Biochemist: The target is a Burkholderiales transcriptional regulator.

Target sequence: MQAPANGPSSGGLPDLYAEPGHLIRRAHQTAVAVFYEVQGRQVTPVQYAILRALFEHPGIDQVTLAGLVDLDTSTAADIAVRLEQKGWIVRERLPRRQRSLFLTEDGRGVLLAMLQRADAMSRQLLQPLEADEQAELMRLLRKFLRWPSQTEAALRDNP

Starting binder: SEEMIAQVNTIRDQMNFEVGLPVRWYLKEGKGDEKKLKQAKDIVSDIIYEKVLQMKAVIKKFQ

A model of the two together, with the target as the first chain:
Amino acid sequence: MQAPANGPSSGGLPDLYAEPGHLIRRAHQTAVAVFYEVQGRQVTPVQYAILRALFEHPGIDQVTLAGLVDLDTSTAADIAVRLEQKGWIVRERLPRRQRSLFLTEDGRGVLLAMLQRADAMSRQLLQPLEADEQAELMRLLRKFLRWPSQTEAALRDNP
Amino acid sequence: SEEMIAQVNTIRDQMNFEVGLPVRWYLKEGKGDEKKLKQAKDIVSDIIYEKVLQMKAVIKKFQ
């Protein structure tokens, strides 16, 4: 039986593997490594997320894009400038002075090639888990992250 | 503040890990190949750029 209040406080330091933040950090490192192994070294994971968002939601503005990819607005805008310099996206002005973001033909081609490998990427990342465990992990991750985000939910409700 | 420094150091650690991937790939599989060297340099540049932007966003949040 454990000693009550005023008893000695003992025990070692908490196990690092019992800390969710540490596990998440290691899972992130694994996901990044798998991404580059499967997708190659042309596109970063963040650039991929942006290209994917514009593939699924052509014409969104920079604020909406930032919400979809979980970046602050200025960071998303600066990365979009680099993607425009690469020739993969374009920003077009609409009558209301908001700039709309679209994939170019080249950007769509880059993304479509990556989408052909997306299932292999997911399979390699989740390979240590049984199929029912993979489904449960995805469910719990979406719950933990409160997915879909407010931005993603708004786009789904009003396409 | 110490919270700001901790967040910036976390991003730095992520940057070091991520740039190591294309560098090790080039040294292991691309050594002597000018196309692969350029590819590794370009992706490293993109990674560093993105992480610097994230560090700046953290610093701005604490201003």
């Amino acid at each position: 039986m454990q000693a009550p209040a005023n008893g000695p406080s003992s025990g070692g330091l908490p196990d690092l593997y019992a800390e969710p933040g540490h596990l998440i950090r290691r899972a992130h490192q694994t996901a990044v490594a798998v991404f580059y192994e499967v997708q190659g070294r042309q596109v970063t994971p963040v650039q991929y997320a942006i290209l994917r968002a514009l593939f699924e939601h052509p014409g969104i503005d920079q604020v909406t894009l930032a919400g979809l990819v979980d970046l602050d607005t200025s960071t998303a805008a600066d990365i979009a400038v680099r993607l425009e310099q690469k020739g993969w996206i374009v920003r077009e002005r609409l009558p209301r002075r908001q700039r709309s973001l679209f994939l170019t033909e080249d950007g769509r081609g880059v993304l479509l090639a990556m989408l052909q490998r997306a299932d292999a990427m997911s399979r390699q990342l989740l390979q240590p888990l049984e199929a029912d465990e993979q489904a449960e992990l995805m469910r719990l991750l979406r719950k933990f992250l409160r997915w879909p985000s407010q931005t993603e939910a708004a786009l789904r409700d009003n396409p | 503040s110490e919270e700001m420094i901790a967040q910036v150091n976390t991003i730095r650690d992520q940057m070091n890990f991520e740039v190591g991937l294309p560098v090790r790939w080039y040294l292991k599989e691309g050594k002597g190949d000018e196309k692969k060297l350029k590819q590794a340099k370009d992706i490293v540049s993109d990674i560093i750029y993105e992480k610097v932007l994230q560090m700046k966003a953290v610093i701005k949040k604490f201003q």

Structural biologist: Every structure and binding effect we discuss is computed; nothing has been measured.

Biochemist: The binder's Asp46 hydrogen-bonds to the target's Gln47 and forms salt bridges with its Arg82 and Lys86. Does D46F improve or worsen binding?

Structural biologist: It worsens predicted binding greatly, and the binder has no reliable placement. A phenyl ring can replace neither the charge pairing nor the hydrogen bond, which probably explains the loss.

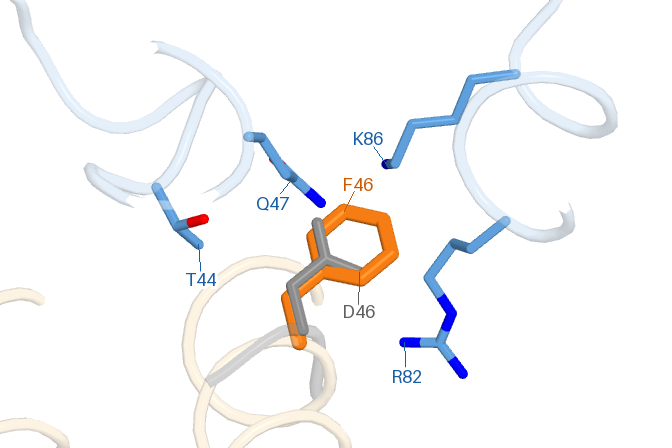
D46F overlaid on the earlier pose, with the old side chain gray, the new one orange, and target Thr44, Gln47, Arg82 and Lys86 blue. The close-ups each come from a single predicted structure, whose polar contacts are dashed; a bond that most other predictions lack is treated as absent in the text.

Biochemist: The binder's Ile43 nestles against target Tyr36 and Arg41 through Thr44, while its Tyr49 meets target Asp78 and Arg82. Would I43Q with Y49N leave binding unaffected?

Structural biologist: No, predicted binding drops sharply. Gln43 keeps only target Tyr36 and Arg41, hydrogen-bonding to the latter's backbone, and Asn49 makes no lasting contact. Lost packing is a plausible cause, though this design cannot separate the substitutions.

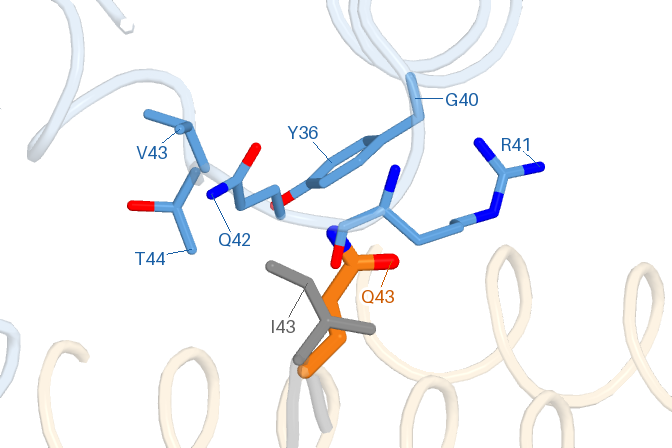
I43Q beside target Tyr36 and Gly40 through Thr44.

Biochemist: Binder Tyr49 also hydrogen-bonds to the backbone of target Asp78. Tell me whether Y49F hurts or helps.

Structural biologist: It helps in the prediction, and becomes the running best. Phe49 gives up that bond, stays against target Asp78 and Arg82, and adds Ile79. Without its hydroxyl, the ring may settle better onto this nonpolar side chain.

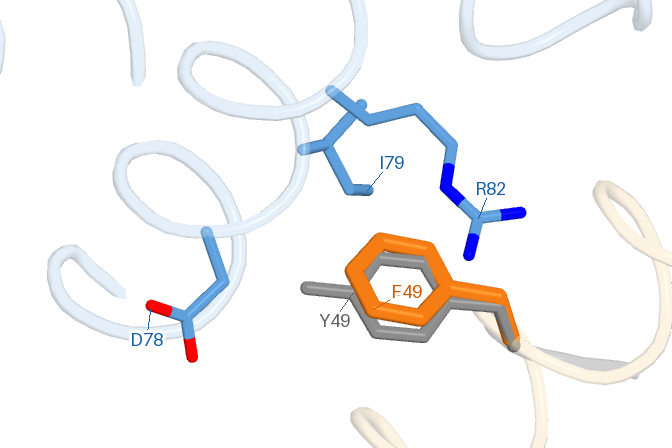
Y49F with target Asp78, Ile79 and Arg82.

Biochemist: In the binder, Thr10 has no consistent target contact and Gln54 grazes target Leu71. Is binding up, down or flat after T10S with Q54M?

Structural biologist: Up, as computed, so both carry forward. Ser10 still has no regular partner, while Met54 rests against target Leu71. Methionine's nonpolar chain should suit leucine, but neither substitution is tested alone.

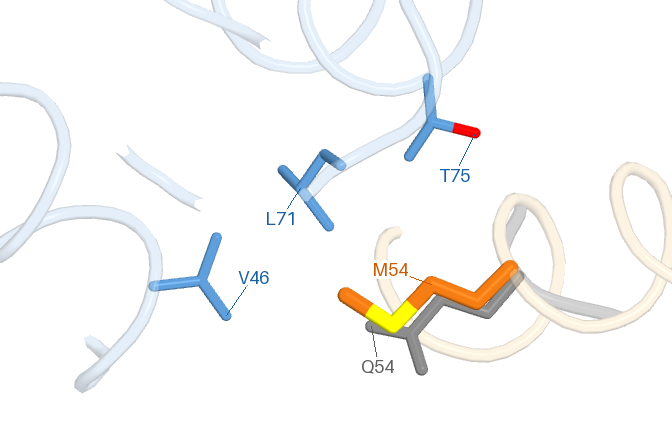
Q54M with target Val46, Leu71 and Thr75.

Biochemist: Binder Glu50 hydrogen-bonds to target Thr44 and lies against it, Val46 and Ile79. Does E50L undermine what the running best does well?

Structural biologist: Yes, predicted binding suffers badly. Leu50 touches target Thr44, Gln47 and Ile79, but the hydrogen bond goes, as does one from binder Ser45 to target Arg82. This site seems to need a polar partner as well as packing.

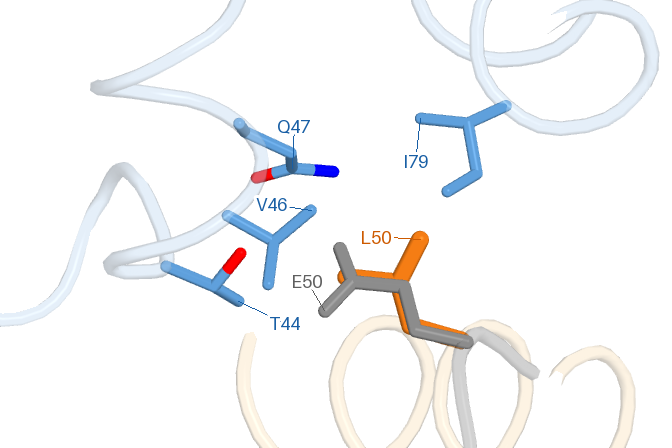
E50L among target Thr44, Val46, Gln47 and Ile79.

Biochemist: Binder Phe17 leans on target Gln29 and Val32. Is F17S likely to strengthen binding?

Structural biologist: No, it is predicted to weaken it. Ser17 only brushes target Gln29, and binder Glu18 loses its hydrogen bond and packing with target Tyr36. Serine may be too short to support this part of the first helix.

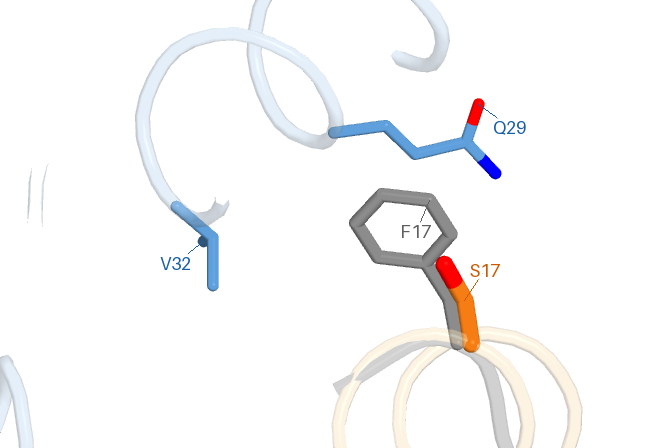
F17S with target Gln29 and Val32.

Biochemist: Binder Glu18 contacts target Val32 and Tyr36, and binder Glu50 contacts target Thr44, Val46 and Ile79. Does E18L with E50I improve or worsen binding?

Structural biologist: It worsens predicted binding severely, leaving no trustworthy arrangement to read contacts from. Both hydrogen-bonding carboxylates are gone, a likely cause, though their shares are unknown.

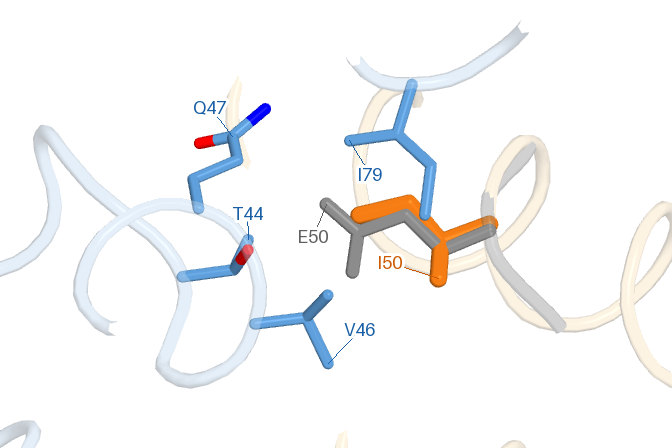
E50I with target Thr44, Val46, Gln47 and Ile79.

Biochemist: Is it true that F17K, replacing the ring against target Gln29 and Val32, would leave binding unaffected?

Structural biologist: Yes, essentially unaffected in the prediction, so Phe17 stays. Lys17 loses target Val32 but still lies along Gln29. Its long chain may supply support that serine cannot.

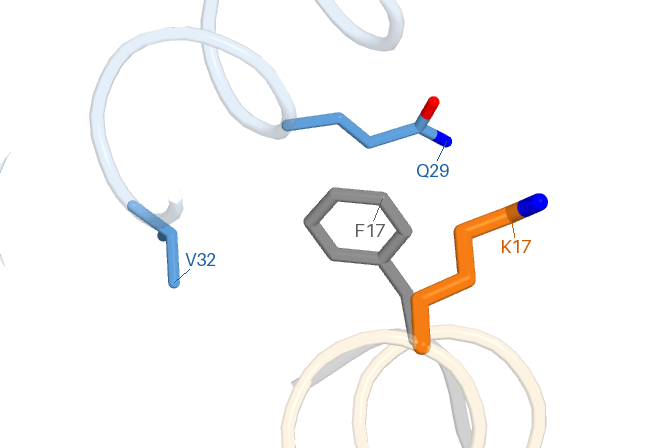
F17K beside target Gln29 and Val32.

Biochemist: Binder Phe49 covers target Asp78, Ile79 and Arg82. Say whether F49S hurts or helps.

Structural biologist: It hurts modelled binding. Ser49 holds no stable contact, binder Ser45 loses its bond to target Arg82, and binder Glu50 leaves target Val46. Removing the ring apparently loosens its neighbours too.

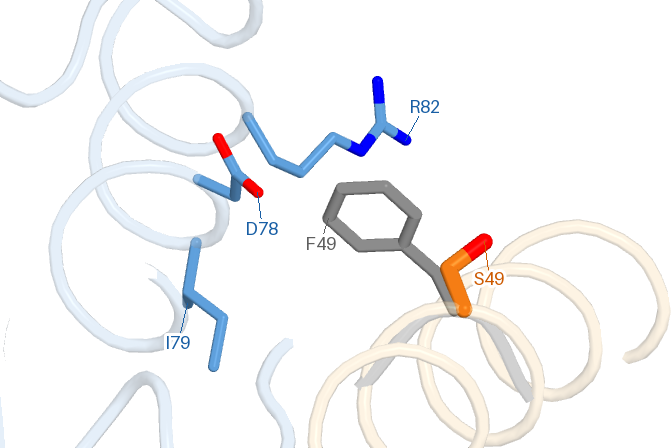
F49S with target Asp78, Ile79 and Arg82.

Biochemist: F49L puts a different nonpolar side chain against that same patch. Up, down or flat?

Structural biologist: Down, by prediction. Leu49 reaches only target Arg82. Binder Leu53 gains a backbone hydrogen bond to target Thr75, but binder Ser45 loses its bond to target Arg82. Hydrophobicity alone seems insufficient without the ring's breadth.

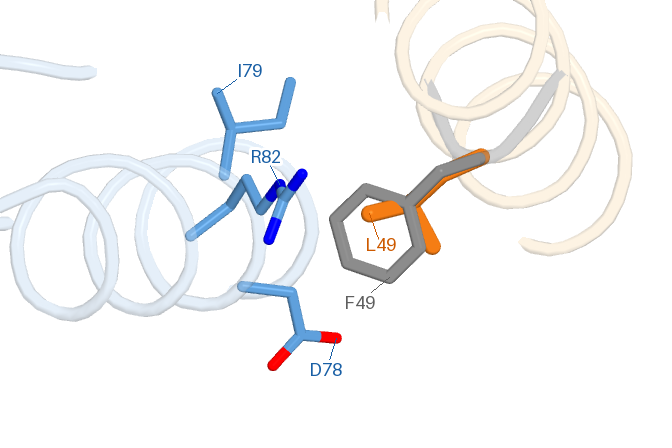
F49L beside target Asp78, Ile79 and Arg82.

Biochemist: Does restoring tyrosine with F49Y undermine what Phe49 does against target Asp78, Ile79 and Arg82?

Structural biologist: Yes, computed binding falls. Tyr49 regains the bond to target Asp78's backbone and loses Ile79. This mirrors the earlier comparison, suggesting that the nonpolar contact is worth more here than the hydrogen bond.

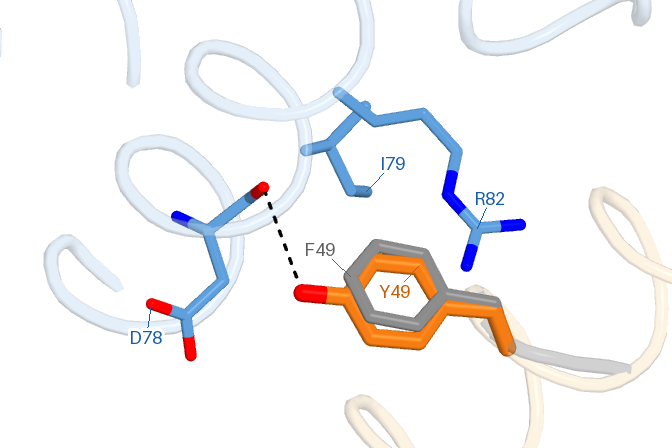
F49Y near target Asp78, Ile79 and Arg82.

Biochemist: In the binder, Gln14 skims target His28 and Leu27 has no regular target partner. Is Q14E with L27K likely to strengthen binding?

Structural biologist: No, weaker binding is expected. Neither new residue keeps a target contact, while binder Ser45 loses its bond to target Arg82 and binder Glu50 leaves target Val46. The local contacts do not explain those shifts.

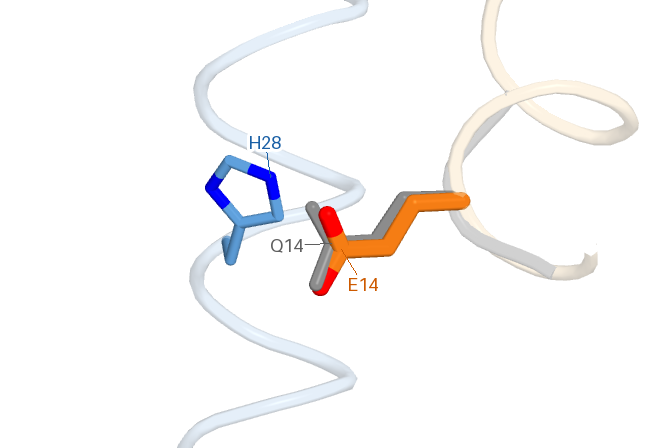
Q14E with target His28.

Biochemist: Binder Ile43 fits against target Tyr36 and Arg41 through Thr44. Can you tell me whether I43L improves or worsens binding?

Structural biologist: It worsens it in the prediction. Leu43 retains target Tyr36 and Arg41 but loses Gln42, Val43 and Thr44. The two side chains are the same size, so isoleucine's branching probably matches this loop better.

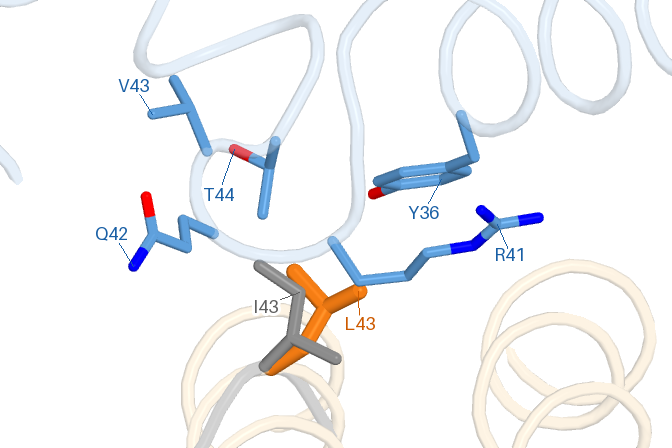
I43L with target Tyr36 and Arg41 through Thr44.

Biochemist: Binder Gln39 rests on target Arg41. Would Q39Y leave binding unaffected?

Structural biologist: No, predicted binding drops. Tyr39 instead touches and hydrogen-bonds to target Gln42. The new bond apparently does not compensate, perhaps because the bulky ring fits the loop less well.

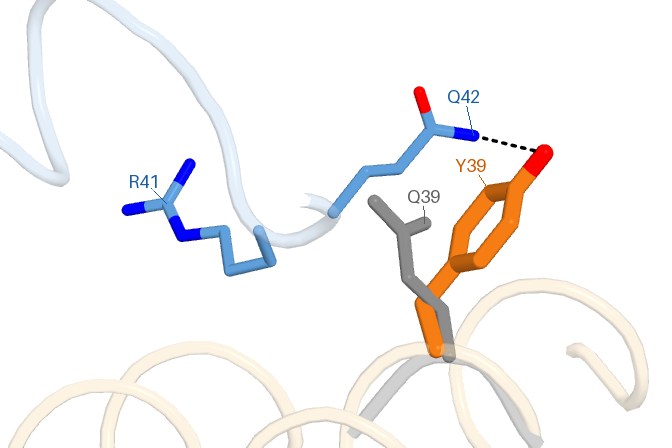
Q39Y with target Arg41 and Gln42.

Biochemist: Binder Pro22 scarcely reaches target Arg41. Does P22Q hurt or help?

Structural biologist: It helps predicted binding and joins the running best. Gln22 lies against target Tyr36 and hydrogen-bonds to Arg41, although binder Leu21 and Gln39 lose their respective contacts with those residues. The new interactions may be responsible, and replacing proline may also steady the first helix.

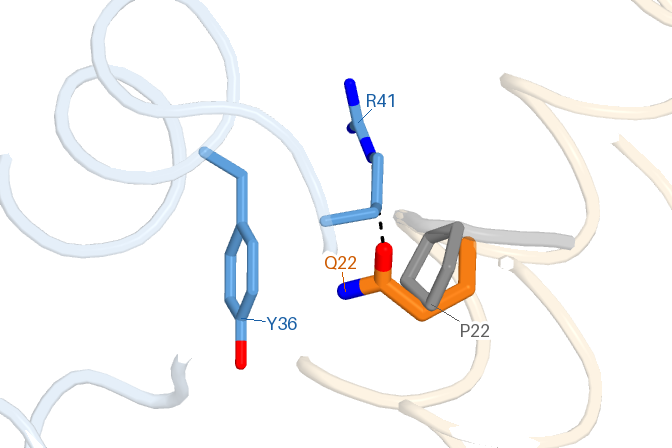
P22Q with target Tyr36 and Arg41.

Biochemist: Binder Phe17 still sits against target Gln29 and Val32. Up, down or flat after F17E?

Structural biologist: Flat, as modelled, so Phe17 remains. Glu17 forms a salt bridge with target Arg25 and both touches and hydrogen-bonds to Gln29. These polar gains may offset losing target Val32.

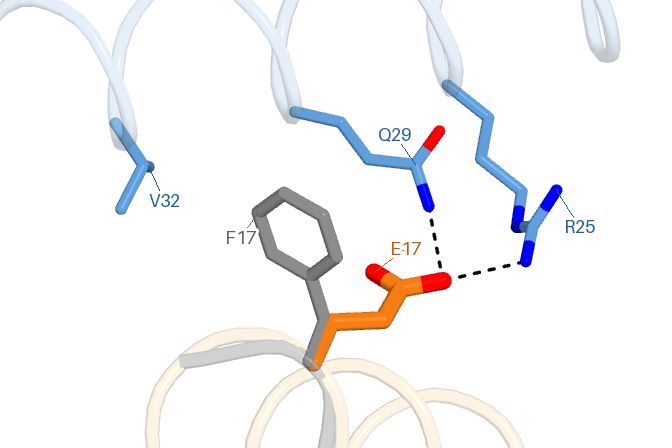
F17E with target Arg25, Gln29 and Val32.

Biochemist: Binder Ile47 makes only glancing contact with target Tyr36 and Thr44. Does I47Y undermine the running best?

Structural biologist: Yes, the predicted loss is large. Tyr47 touches those residues just as lightly, but the binder's Glu18 and Gln22 both lose their hold on target Tyr36. The larger ring may crowd that neighbourhood.

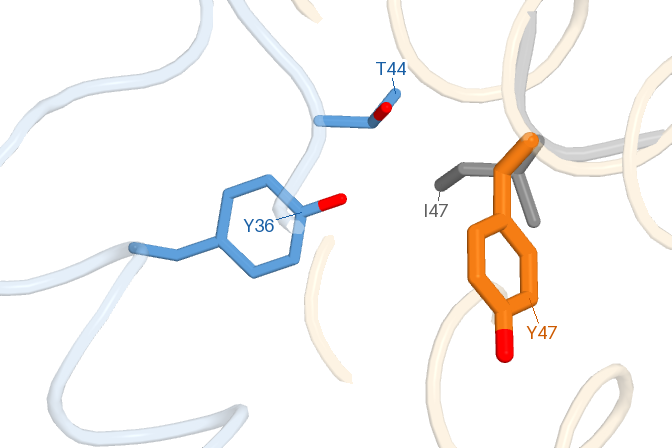
I47Y with target Tyr36 and Thr44.

Biochemist: Binder Leu21 contacts target Val32 and Ala33. Is L21I likely to strengthen binding?

Structural biologist: No, it is predicted to be about neutral, and Leu21 stays. Ile21 keeps both contacts and adds target Tyr36 without clear benefit. Either branched side chain seems to suit this nonpolar surface.

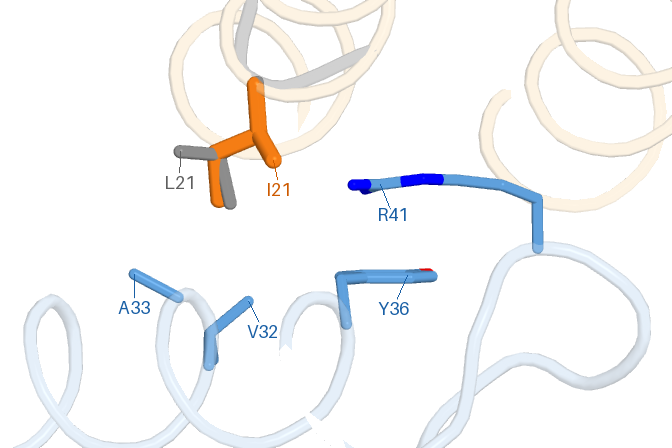
L21I with target Val32, Ala33, Tyr36 and Arg41.

Biochemist: Which design is best overall?

Structural biologist: The one carrying T10S, P22Q, Y49F and Q54M. Its predicted binding is far better than the starting binder's, and its interface is confidently modelled.

Final sequence: SEEMIAQVNSIRDQMNFEVGLQVRWYLKEGKGDEKKLKQAKDIVSDIIFEKVLMMKAVIKKFQ

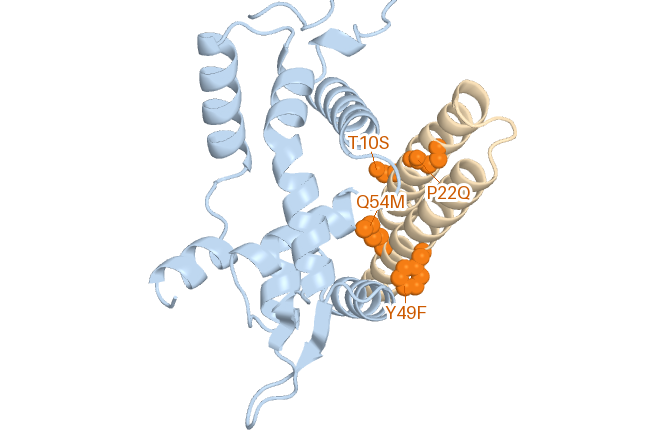
The final complex, with the target pale blue, the binder pale orange, and side chains that differ from the start as orange spheres.

Biochemist: What does this target want from a binder?

Structural biologist: On the binder's second helix, the predictions favor Ile43 against the target's Arg41 to Thr44 loop, and Phe49 across target Asp78, Ile79 and Arg82. They also favor two acidic binder residues: Asp46 paired with target Arg82 and Lys86, and Glu50 bonded to target Thr44 and Gln47. Binder Leu53 adds contact with target Asp78. Ser10 and Met54 are supported only as a pair, and neither is among the final binder's main contacts.

On the first helix, they favor Gln22 beside target Tyr36 and Arg41, with leucine or isoleucine at 21. Binder Glu18 bonds to target Tyr36 and binder Trp25 rests on target Arg41, though neither is varied alone. Position 17 accepts a ring or either charge, apparently provided the side chain reaches well onto target Gln29.

They disfavor nonpolar replacements at binder positions 46 and 50, serine at 17, leucine at 43, tyrosine at 39 or 47, and shrinking Phe49 or restoring its hydroxyl. An added hydrogen bond is no assurance of better predicted binding when it costs existing packing.